# Replacing residues in a two-helix binder against a DUF7344 domain

The target is a DUF7344 domain-containing protein from Natrinema, a genus of salt-loving archaea.

Target sequence: MTGHSPKAGVAERGDPDEQSFDVVFDLLANQRRRYVLRCLQKFEDRIALTDVADEIARWENETNHMDISEEEVERVATSLYHVHIPKLADADVVEYDQEQNVVALSKNAEQLEPFLVSVTE

The binder is a 63-residue miniprotein, and this is where it starts.

Starting design: MKKLRKKLKQLLQIIKFIIQFFKYILRKIKSGELKNDKDIKEAIRIIRRAIDLLYIFIKENFN

Here is the predicted structure of the unmutated complex.
Amino acid sequence: MTGHSPKAGVAERGDPDEQSFDVVFDLLANQRRRYVLRCLQKFEDRIALTDVADEIARWENETNHMDISEEEVERVATSLYHVHIPKLADADVVEYDQEQNVVALSKNAEQLEPFLVSVTE
Amino acid sequence: MKKLRKKLKQLLQIIKFIIQFFKYILRKIKSGELKNDKDIKEAIRIIRRAIDLLYIFIKENFN
Repeated sequence: MTGHSPKAGVAERGDPDEQSFDVVFDLLANQRRRYVLRCLQKFEDRIALTDVADEIARWENETNHMDISEEEVERVATSLYHVHIPKLADADVVEYDQEQNVVALSKNAEQLEPFLVSVTE
Repeated sequence: MKKLRKKLKQLLQIIKFIIQFFKYILRKIKSGELKNDKDIKEAIRIIRRAIDLLYIFIKENFN
């Protein structure tokens, strides 16, 4: 019953699950964004944005001790919330639930899986 | 010396990212997903961006 689903008279590159190399490069050139994706791969489930921020803060400071202040974690979390998560979500790489403040990998991220695993070591 | 080691580790991560990104591009070419000249030209431009990323990191971290 449903006919065609024309996207418009003006075709855009990057239509449905295709992304240009520039978009993928911009997403993954930032180290925090690479680490976000690694955390999400590792846990394979939805995790709190604040837990991701804690992991990143610890990784950036190379410490397992309690040197990481709540202020540092909140600063990372603020950066993730305002900058990095929106970019990842716009590219359909993550899914973010703003009400529960949890994030997960989207289906699009599976195409990049081997690349992400190798980058985050 | 530990500060230098951290910077070298970060540099290696950038290099790994670039190598894996080129592997990603090659995988797309082999699968036939890159038949468009625009996509191939974008891949070549990414080489320039990768070099720029390395240069900026080295300049800011080893000056």

Two of its helices, joined by a loop, face the target. On helix 1, the binder's F17 lies against the target's F25, L28, A29 and R34, and the binder's F21 meets the target's F21, V24, F25 and F115. On helix 2, R45 and R49 form salt bridges with acidic target residues, while E42 sits uncomfortably near the target's D22, acid beside acid.

Structures and effects alike are computed, scored at the interface by a structure prediction model, and no experiment has confirmed them.

Each round makes one or more replacements in the template, the running best design. Try to guess each outcome before it comes.

## R49H

R49 sits on helix 2. Its side chain forms salt bridges with the target's D22 and D26 and rests against the target's F25. The replacement is histidine.

Carrying R49H, the binder is predicted to be impaired in binding relative to the template, which stays as it was. The model gives no reliable placement for H49. A likely reason is charge: histidine is mostly neutral near neutral pH, so it is a weaker partner for two acids.

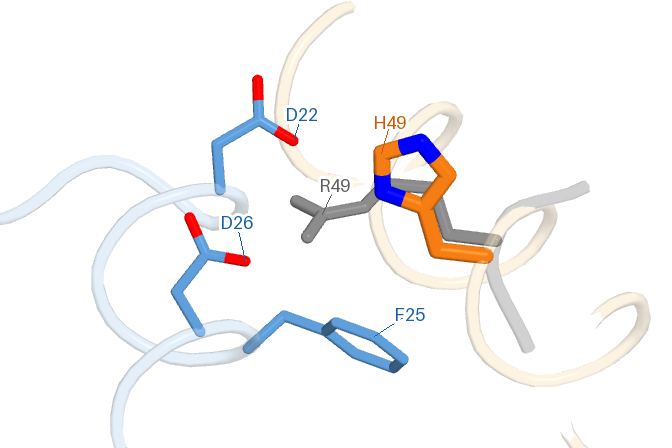
R49H laid onto the earlier design's pose, with the old side chain in gray, the new one in orange and the target's D22, F25 and D26 in blue. Here and below, any dashes link polar atoms that lie close in one sampled model; the description keeps to bonds found in a majority of the models.

## I25L

I25, on helix 1, touches the target's F21. Leucine replaces it.

As a result of I25L, predicted affinity holds, and the template is kept. The new contacts can't be read with confidence. Still, the two side chains are equally greasy and the same size, which probably explains the level result.

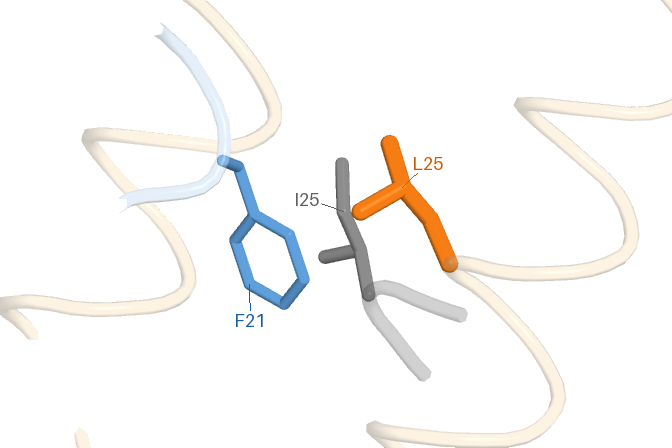
I25L beside the target's F21.

## Q10E + F17Y + F21L + Y24M

Four replacements now, all on helix 1. Q10 only grazes the target's Q31. F17 lies on F25, L28, A29, R34 and V119 of the target, the binder's F21 on F21, V24, F25 and F115, and Y24 on F21 and L112.

The effect of Q10E + F17Y + F21L + Y24M on binding, judged against the template, is a predicted reduction. None of the four is carried forward. The new side chains have no dependable pose. Two aromatic rings are gone, at 21 and 24, which may weaken a surface rich in phenylalanine, but this round can't say which replacement does the harm.

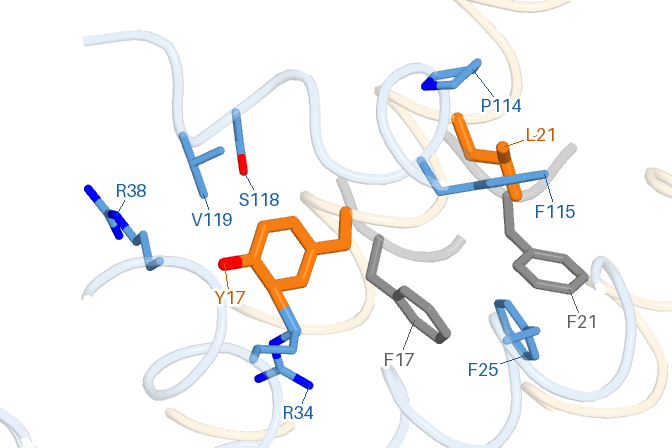
F17Y and F21L, with the target's F25, R34, R38, P114, F115, S118 and V119.

## I14L

I14, also on helix 1, has no steady contact with the target. Leucine takes its place.

Carrying I14L, the binder is predicted to be improved in binding relative to the template, so L14 joins the template. The new side chain makes only light contact with the target's A29 and R34. That is little to build on, and the contacts don't really explain the gain.

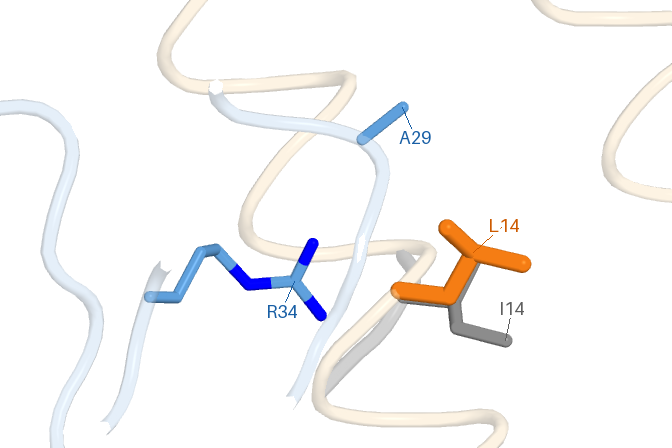
I14L near the target's A29 and R34.

## F17W + F21I + E42I + R49Y

This round spans both helices. F17 and F21 hold their greasy contacts on helix 1. On helix 2, E42 hydrogen-bonds to the target's S20 and to the backbone of F21 and D22, though its charge still clashes with D22. R49 keeps its salt bridges to D22 and D26.

As a result of F17W + F21I + E42I + R49Y, predicted affinity decreases sharply, and the template stands. No trustworthy contacts emerge for the new residues. Tyrosine at 49 can't supply arginine's positive charge, a plausible part of the loss, but the four can't be separated.

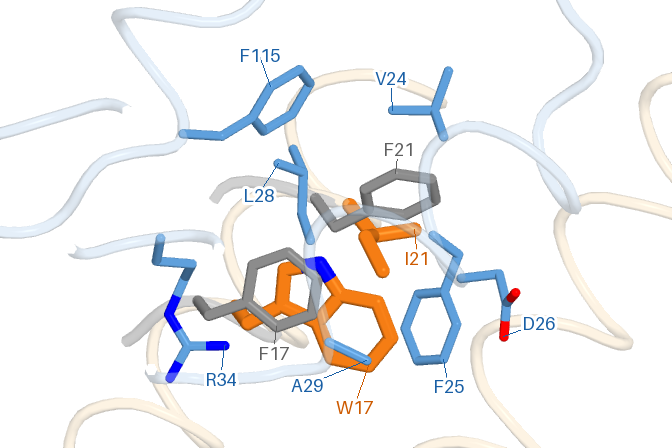
F17W and F21I laid onto the earlier design's pose, with the target's V24, F25, D26, L28, A29, R34 and F115.

## K9M + E42G + R45H + L53R

K9, on helix 1, has a salt bridge with the target's E62. On helix 2, E42 has the hydrogen bonds just described, R45 pairs with D22, and L53 rests on F25 and A29.

The effect of K9M + E42G + R45H + L53R on binding, judged against the template, is a large predicted reduction, and all four are dropped. Their poses are too uncertain to interpret. One suspect is L53R, which brings a charge to a spot where leucine met greasy neighbors, but the round doesn't isolate it.

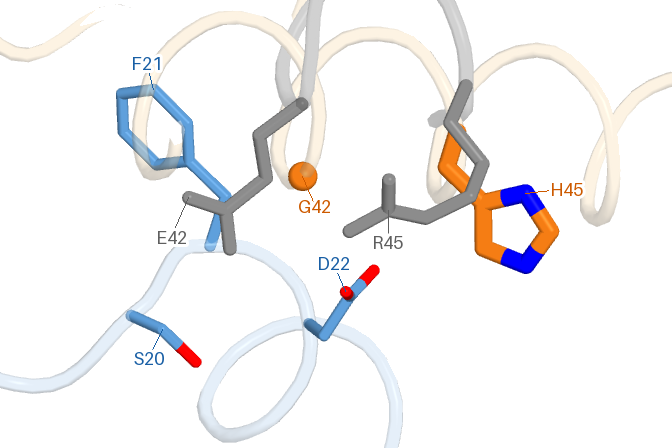
E42G and R45H laid onto the earlier design's pose, with the target's S20, F21 and D22.

## K9P + I25M

Position 9 changes again, this time to proline, which also loses the salt bridge to the target's E62. With it, I25 becomes methionine, facing the target's F21.

Carrying K9P + I25M, the binder is predicted to be unchanged in binding relative to the template, which is retained. P9 finds no steady partner, and M25 keeps its contact with F21. Elsewhere, K6 loses a hydrogen bond to the backbone of E60, and L34 lets go of F21. Methionine is greasy and long enough to stand in for isoleucine, which may help, though an offsetting effect between the two replacements can't be excluded.

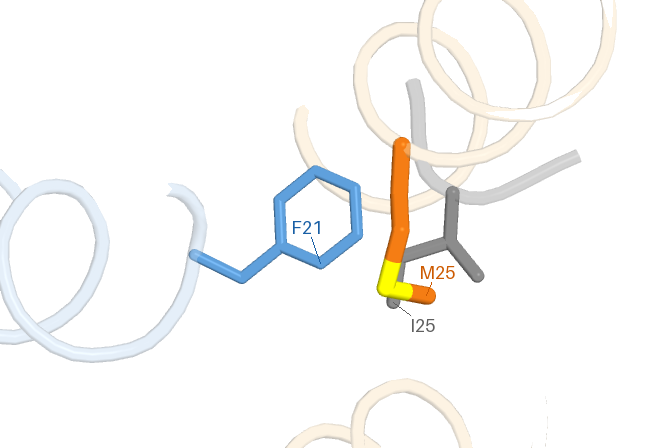
I25M against the target's F21.

## F21M

The binder's F21 is at the center of helix 1's contact, touching F21, V24, F25 and F115 of the target. Here methionine replaces it, alone.

As a result of F21M, predicted affinity drops steeply, and the template keeps its phenylalanine. The model is unsure where M21 goes. The probable cause is the lost ring: methionine is greasy but can't stack as an aromatic against the target's phenylalanines.

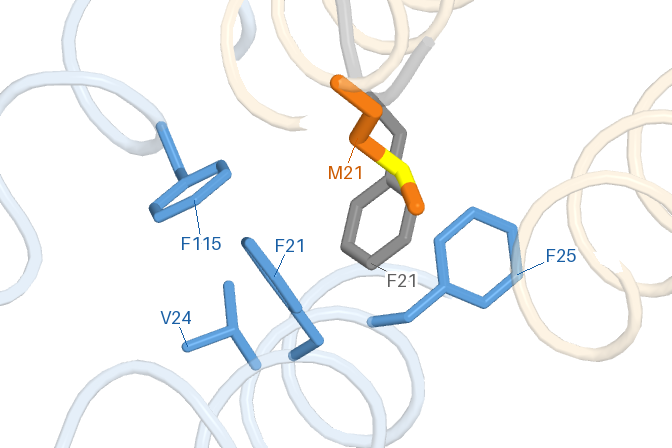
F21M among the target's F21, V24, F25 and F115.

## F17Y

F17, one helical turn before F21, lies on the target's F25, L28, A29 and R34. Tyrosine, seen earlier within a group, now comes by itself.

The effect of F17Y on binding, judged against the template, is a large predicted reduction, so F17 remains. The new pose isn't dependable. Tyrosine keeps the ring and adds a hydroxyl, so the likely trouble is a polar group in a mostly greasy setting.

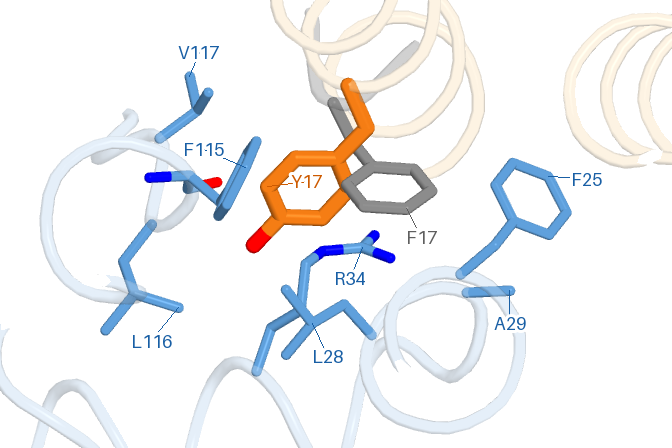
F17Y laid onto the earlier design's pose, with the target's F25, L28, A29, R34, F115, L116 and V117.

## I25A

Back to I25 and its contact with the target's F21. The replacement is alanine.

Carrying I25A, the binder is predicted to be impaired in binding relative to the template, and I25 stays. A25 has no clear placement. Size is the natural explanation: alanine offers F21 much less greasy surface than isoleucine, leucine or methionine.

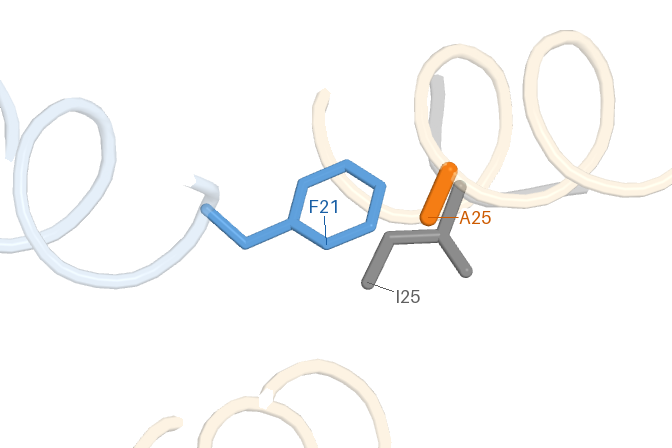
I25A beside the target's F21.

## L53Y

L53, toward the end of helix 2, touches the target's F25 and A29. Tyrosine replaces it.

As a result of L53Y, predicted affinity increases, and Y53 enters the template. Y53 keeps both contacts, and Q10 now lies against the target's Q31. E42, meanwhile, loses its contact with F21 and its hydrogen bonds to the backbone of F21 and D22. An aromatic ring facing F25 probably helps more than leucine did.

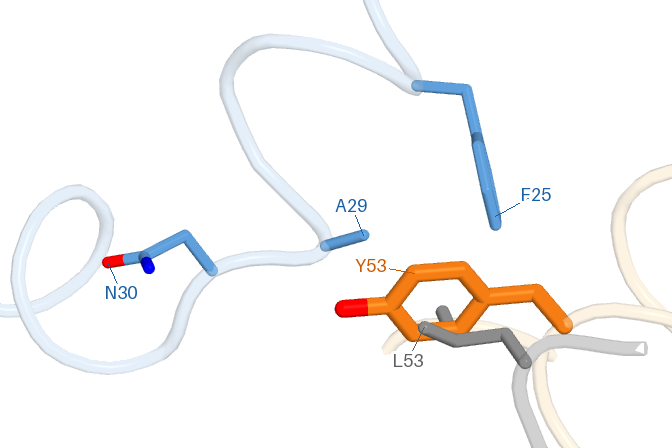
L53Y with the target's F25, A29 and N30.

## M1P + Q10N + K16Q + I46A

M1 touches nothing steadily. On helix 1, Q10 rests on the target's Q31 and K16 brushes S118. On helix 2, I46 meets F21 and D22.

The effect of M1P + Q10N + K16Q + I46A on binding, judged against the template, is a predicted improvement, and all four are carried forward. N10 adds a hydrogen bond to Q31, and Q16 lightly reaches S118 and V119. A46 keeps only F21, which A43 now touches too, and E42 is no longer close to D22. The polar pairing of N10 with Q31 may contribute, but the credit belongs to the group.

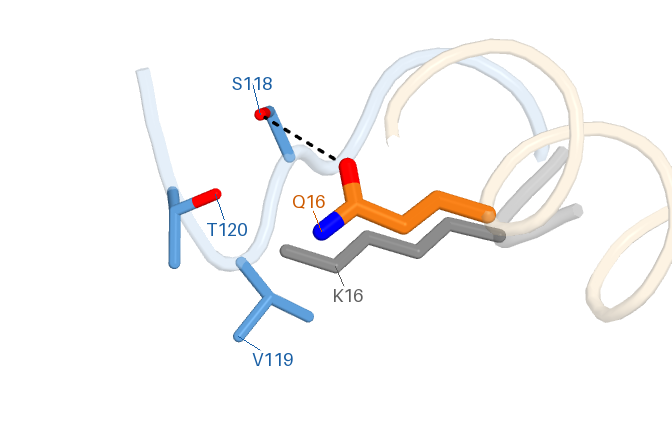
K16Q near the target's S118, V119 and T120.

## Y24V + E42K

On helix 1, Y24 touches the target's F21 and F115. On helix 2, E42 now has only a faint contact with F21. They become valine and lysine.

Carrying Y24V + E42K, the binder is predicted to be improved in binding relative to the template, and both replacements are kept. The whole pose shifts. V24 sits on P114 and F115, while K42 has no steady partner. K9 gains a hydrogen bond to the backbone of W59, Q20 gains one to the backbone of P114, and I18 reaches F25. In exchange, Q13 loses its hydrogen bond to Q31, F17 its contact with F115, and R45 its salt bridge to D22. Valine's compact, greasy shape may suit P114 and F115, but lysine's share remains unknown.

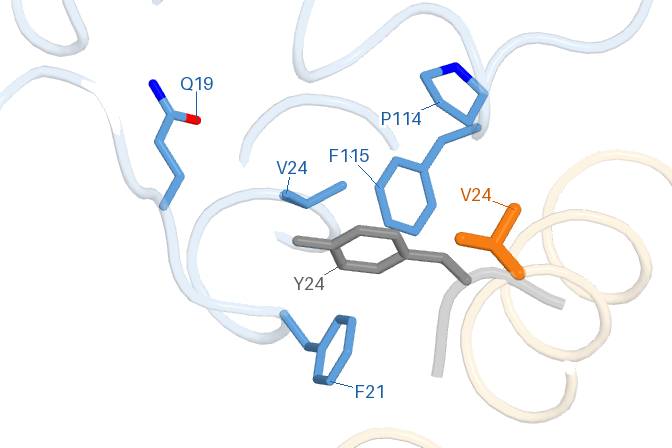
Y24V with the target's Q19, F21, V24, P114 and F115.

## F21M on the shifted pose

The same replacement returns on the new template, where the binder's F21 still touches F21, V24, F25 and F115 of the target.

As a result of F21M, predicted affinity again falls by a large margin, and F21 stays. This time the pose is readable. M21 holds F25 and F115 but misses F21 and V24. F17 gains V24, and R49 gains F25 and a salt bridge to D26, while I18 loses F25. The gains evidently don't compensate, which again suggests that the aromatic ring matters.

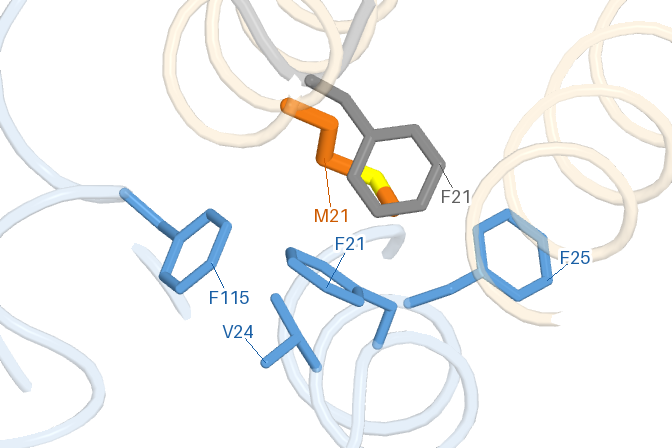
F21M on the newer template, among the target's F21, V24, F25 and F115.

## K6R + Q20N

Both sit on helix 1. K6 lightly touches the target's E60 and N61. Q20 hydrogen-bonds to the backbone of P114 and lies on F115 and V117.

The effect of K6R + Q20N on binding, judged against the template, is predicted to be neutral, and the template is unchanged. R6 hydrogen-bonds to N61 and to the backbone of E60. N20 bonds to the backbone of P114 and F115 but gives up its packing. Both replacements conserve the kind of chemistry, charged at 6 and polar at 20, which fits a level result.

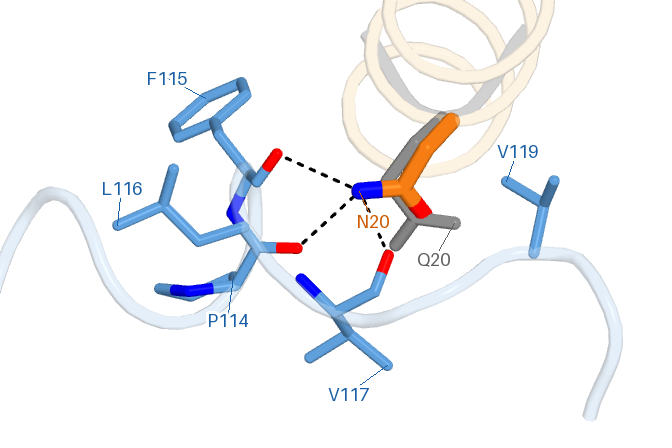
Q20N with the target's P114, F115, L116, V117 and V119.

## V24A

V24, a recent arrival, touches the target's P114 and F115. Alanine replaces it.

Carrying V24A, the binder is predicted to be impaired in binding relative to the template, so valine stays. A24 still reaches both residues, but Q20 loses its hydrogen bond to the backbone of P114. Alanine's smaller greasy surface is the likely weakness.

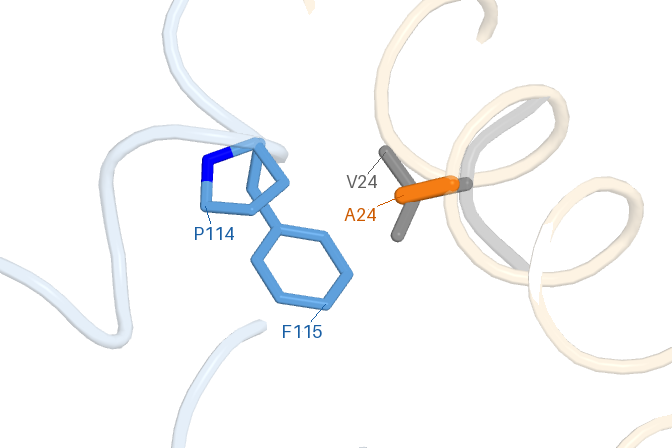
V24A against the target's P114 and F115.

## K6R

K6R returns, now without a companion. The old lysine has only light contact with the target's E60 and N61.

As a result of K6R, predicted affinity holds, and K6 is retained. R6 makes the same hydrogen bonds as before, to N61 and the backbone of E60, with no predicted benefit. Since both side chains are positively charged, the swap may simply change too little.

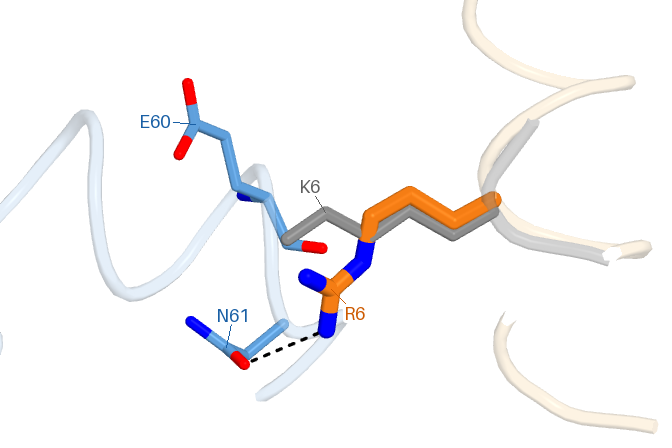
K6R near the target's E60 and N61.

## A50M

A50, on helix 2, rests on the target's F25. Methionine replaces it.

The effect of A50M on binding, judged against the template, is a large predicted reduction, and alanine stays. M50 still touches F25, and R49 gains F25 and a salt bridge to D26. But F17 loses F25 and A29, and I18 loses F25. The bulkier side chain probably crowds its neighbors away.

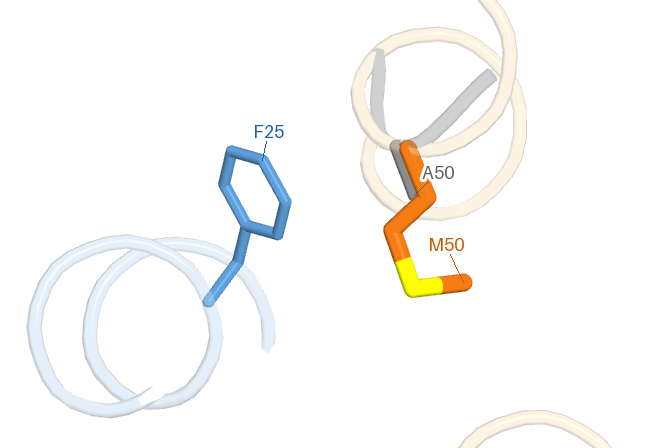
A50M beside the target's F25.

## Where the template ends up

The best design overall is the template formed with Y24V + E42K. It also carries I14L, L53Y, M1P, Q10N, K16Q and I46A, and it is predicted to bind far better than the starting design.

Final design: PKKLRKKLKNLLQLIQFIIQFFKVILRKIKSGELKNDKDIKKAIRAIRRAIDYLYIFIKENFN

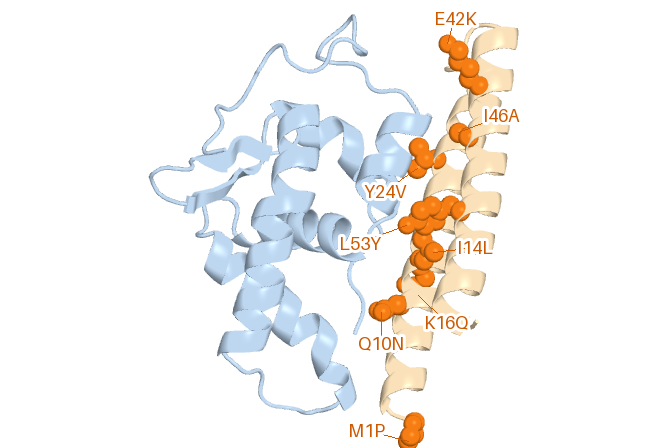
The whole final complex, target in pale blue and binder in pale orange, with the side chains that differ from the start as orange spheres.

## What this target wants from a binder

The predictions favor a greasy, aromatic core on helix 1. Position 21 wants phenylalanine, against the target's F21, V24, F25 and F115: methionine fails there on two templates. Position 17 also wants phenylalanine, and tyrosine's extra hydroxyl is costly. Position 25 needs a greasy side chain of some length to cover the target's F21. Leucine holds level, methionine does so alongside K9P, and alanine is too small. At 24, by P114 and F115, valine is favored over alanine. Its advantage over tyrosine is less certain, because that change came with E42K.

On helix 2, position 50 should stay small beside F25, and position 53 favors tyrosine over leucine. Position 49 favors arginine, near the acidic D22 and D26, over histidine.

Around the edge there is more freedom. Lysine and arginine are equivalent at 6, and asparagine seems tolerated at 20. Leucine at 14 is favored without a clear explanation. The changes at 1, 10, 16, 42 and 46 gained only in company, so their separate worth is open.

What to avoid, then, is losing the rings at 17 and 21, adding polarity at 17, shrinking 24 or 25, and adding bulk at 50. A charge at 53 is also suspect, though it was seen only within a group.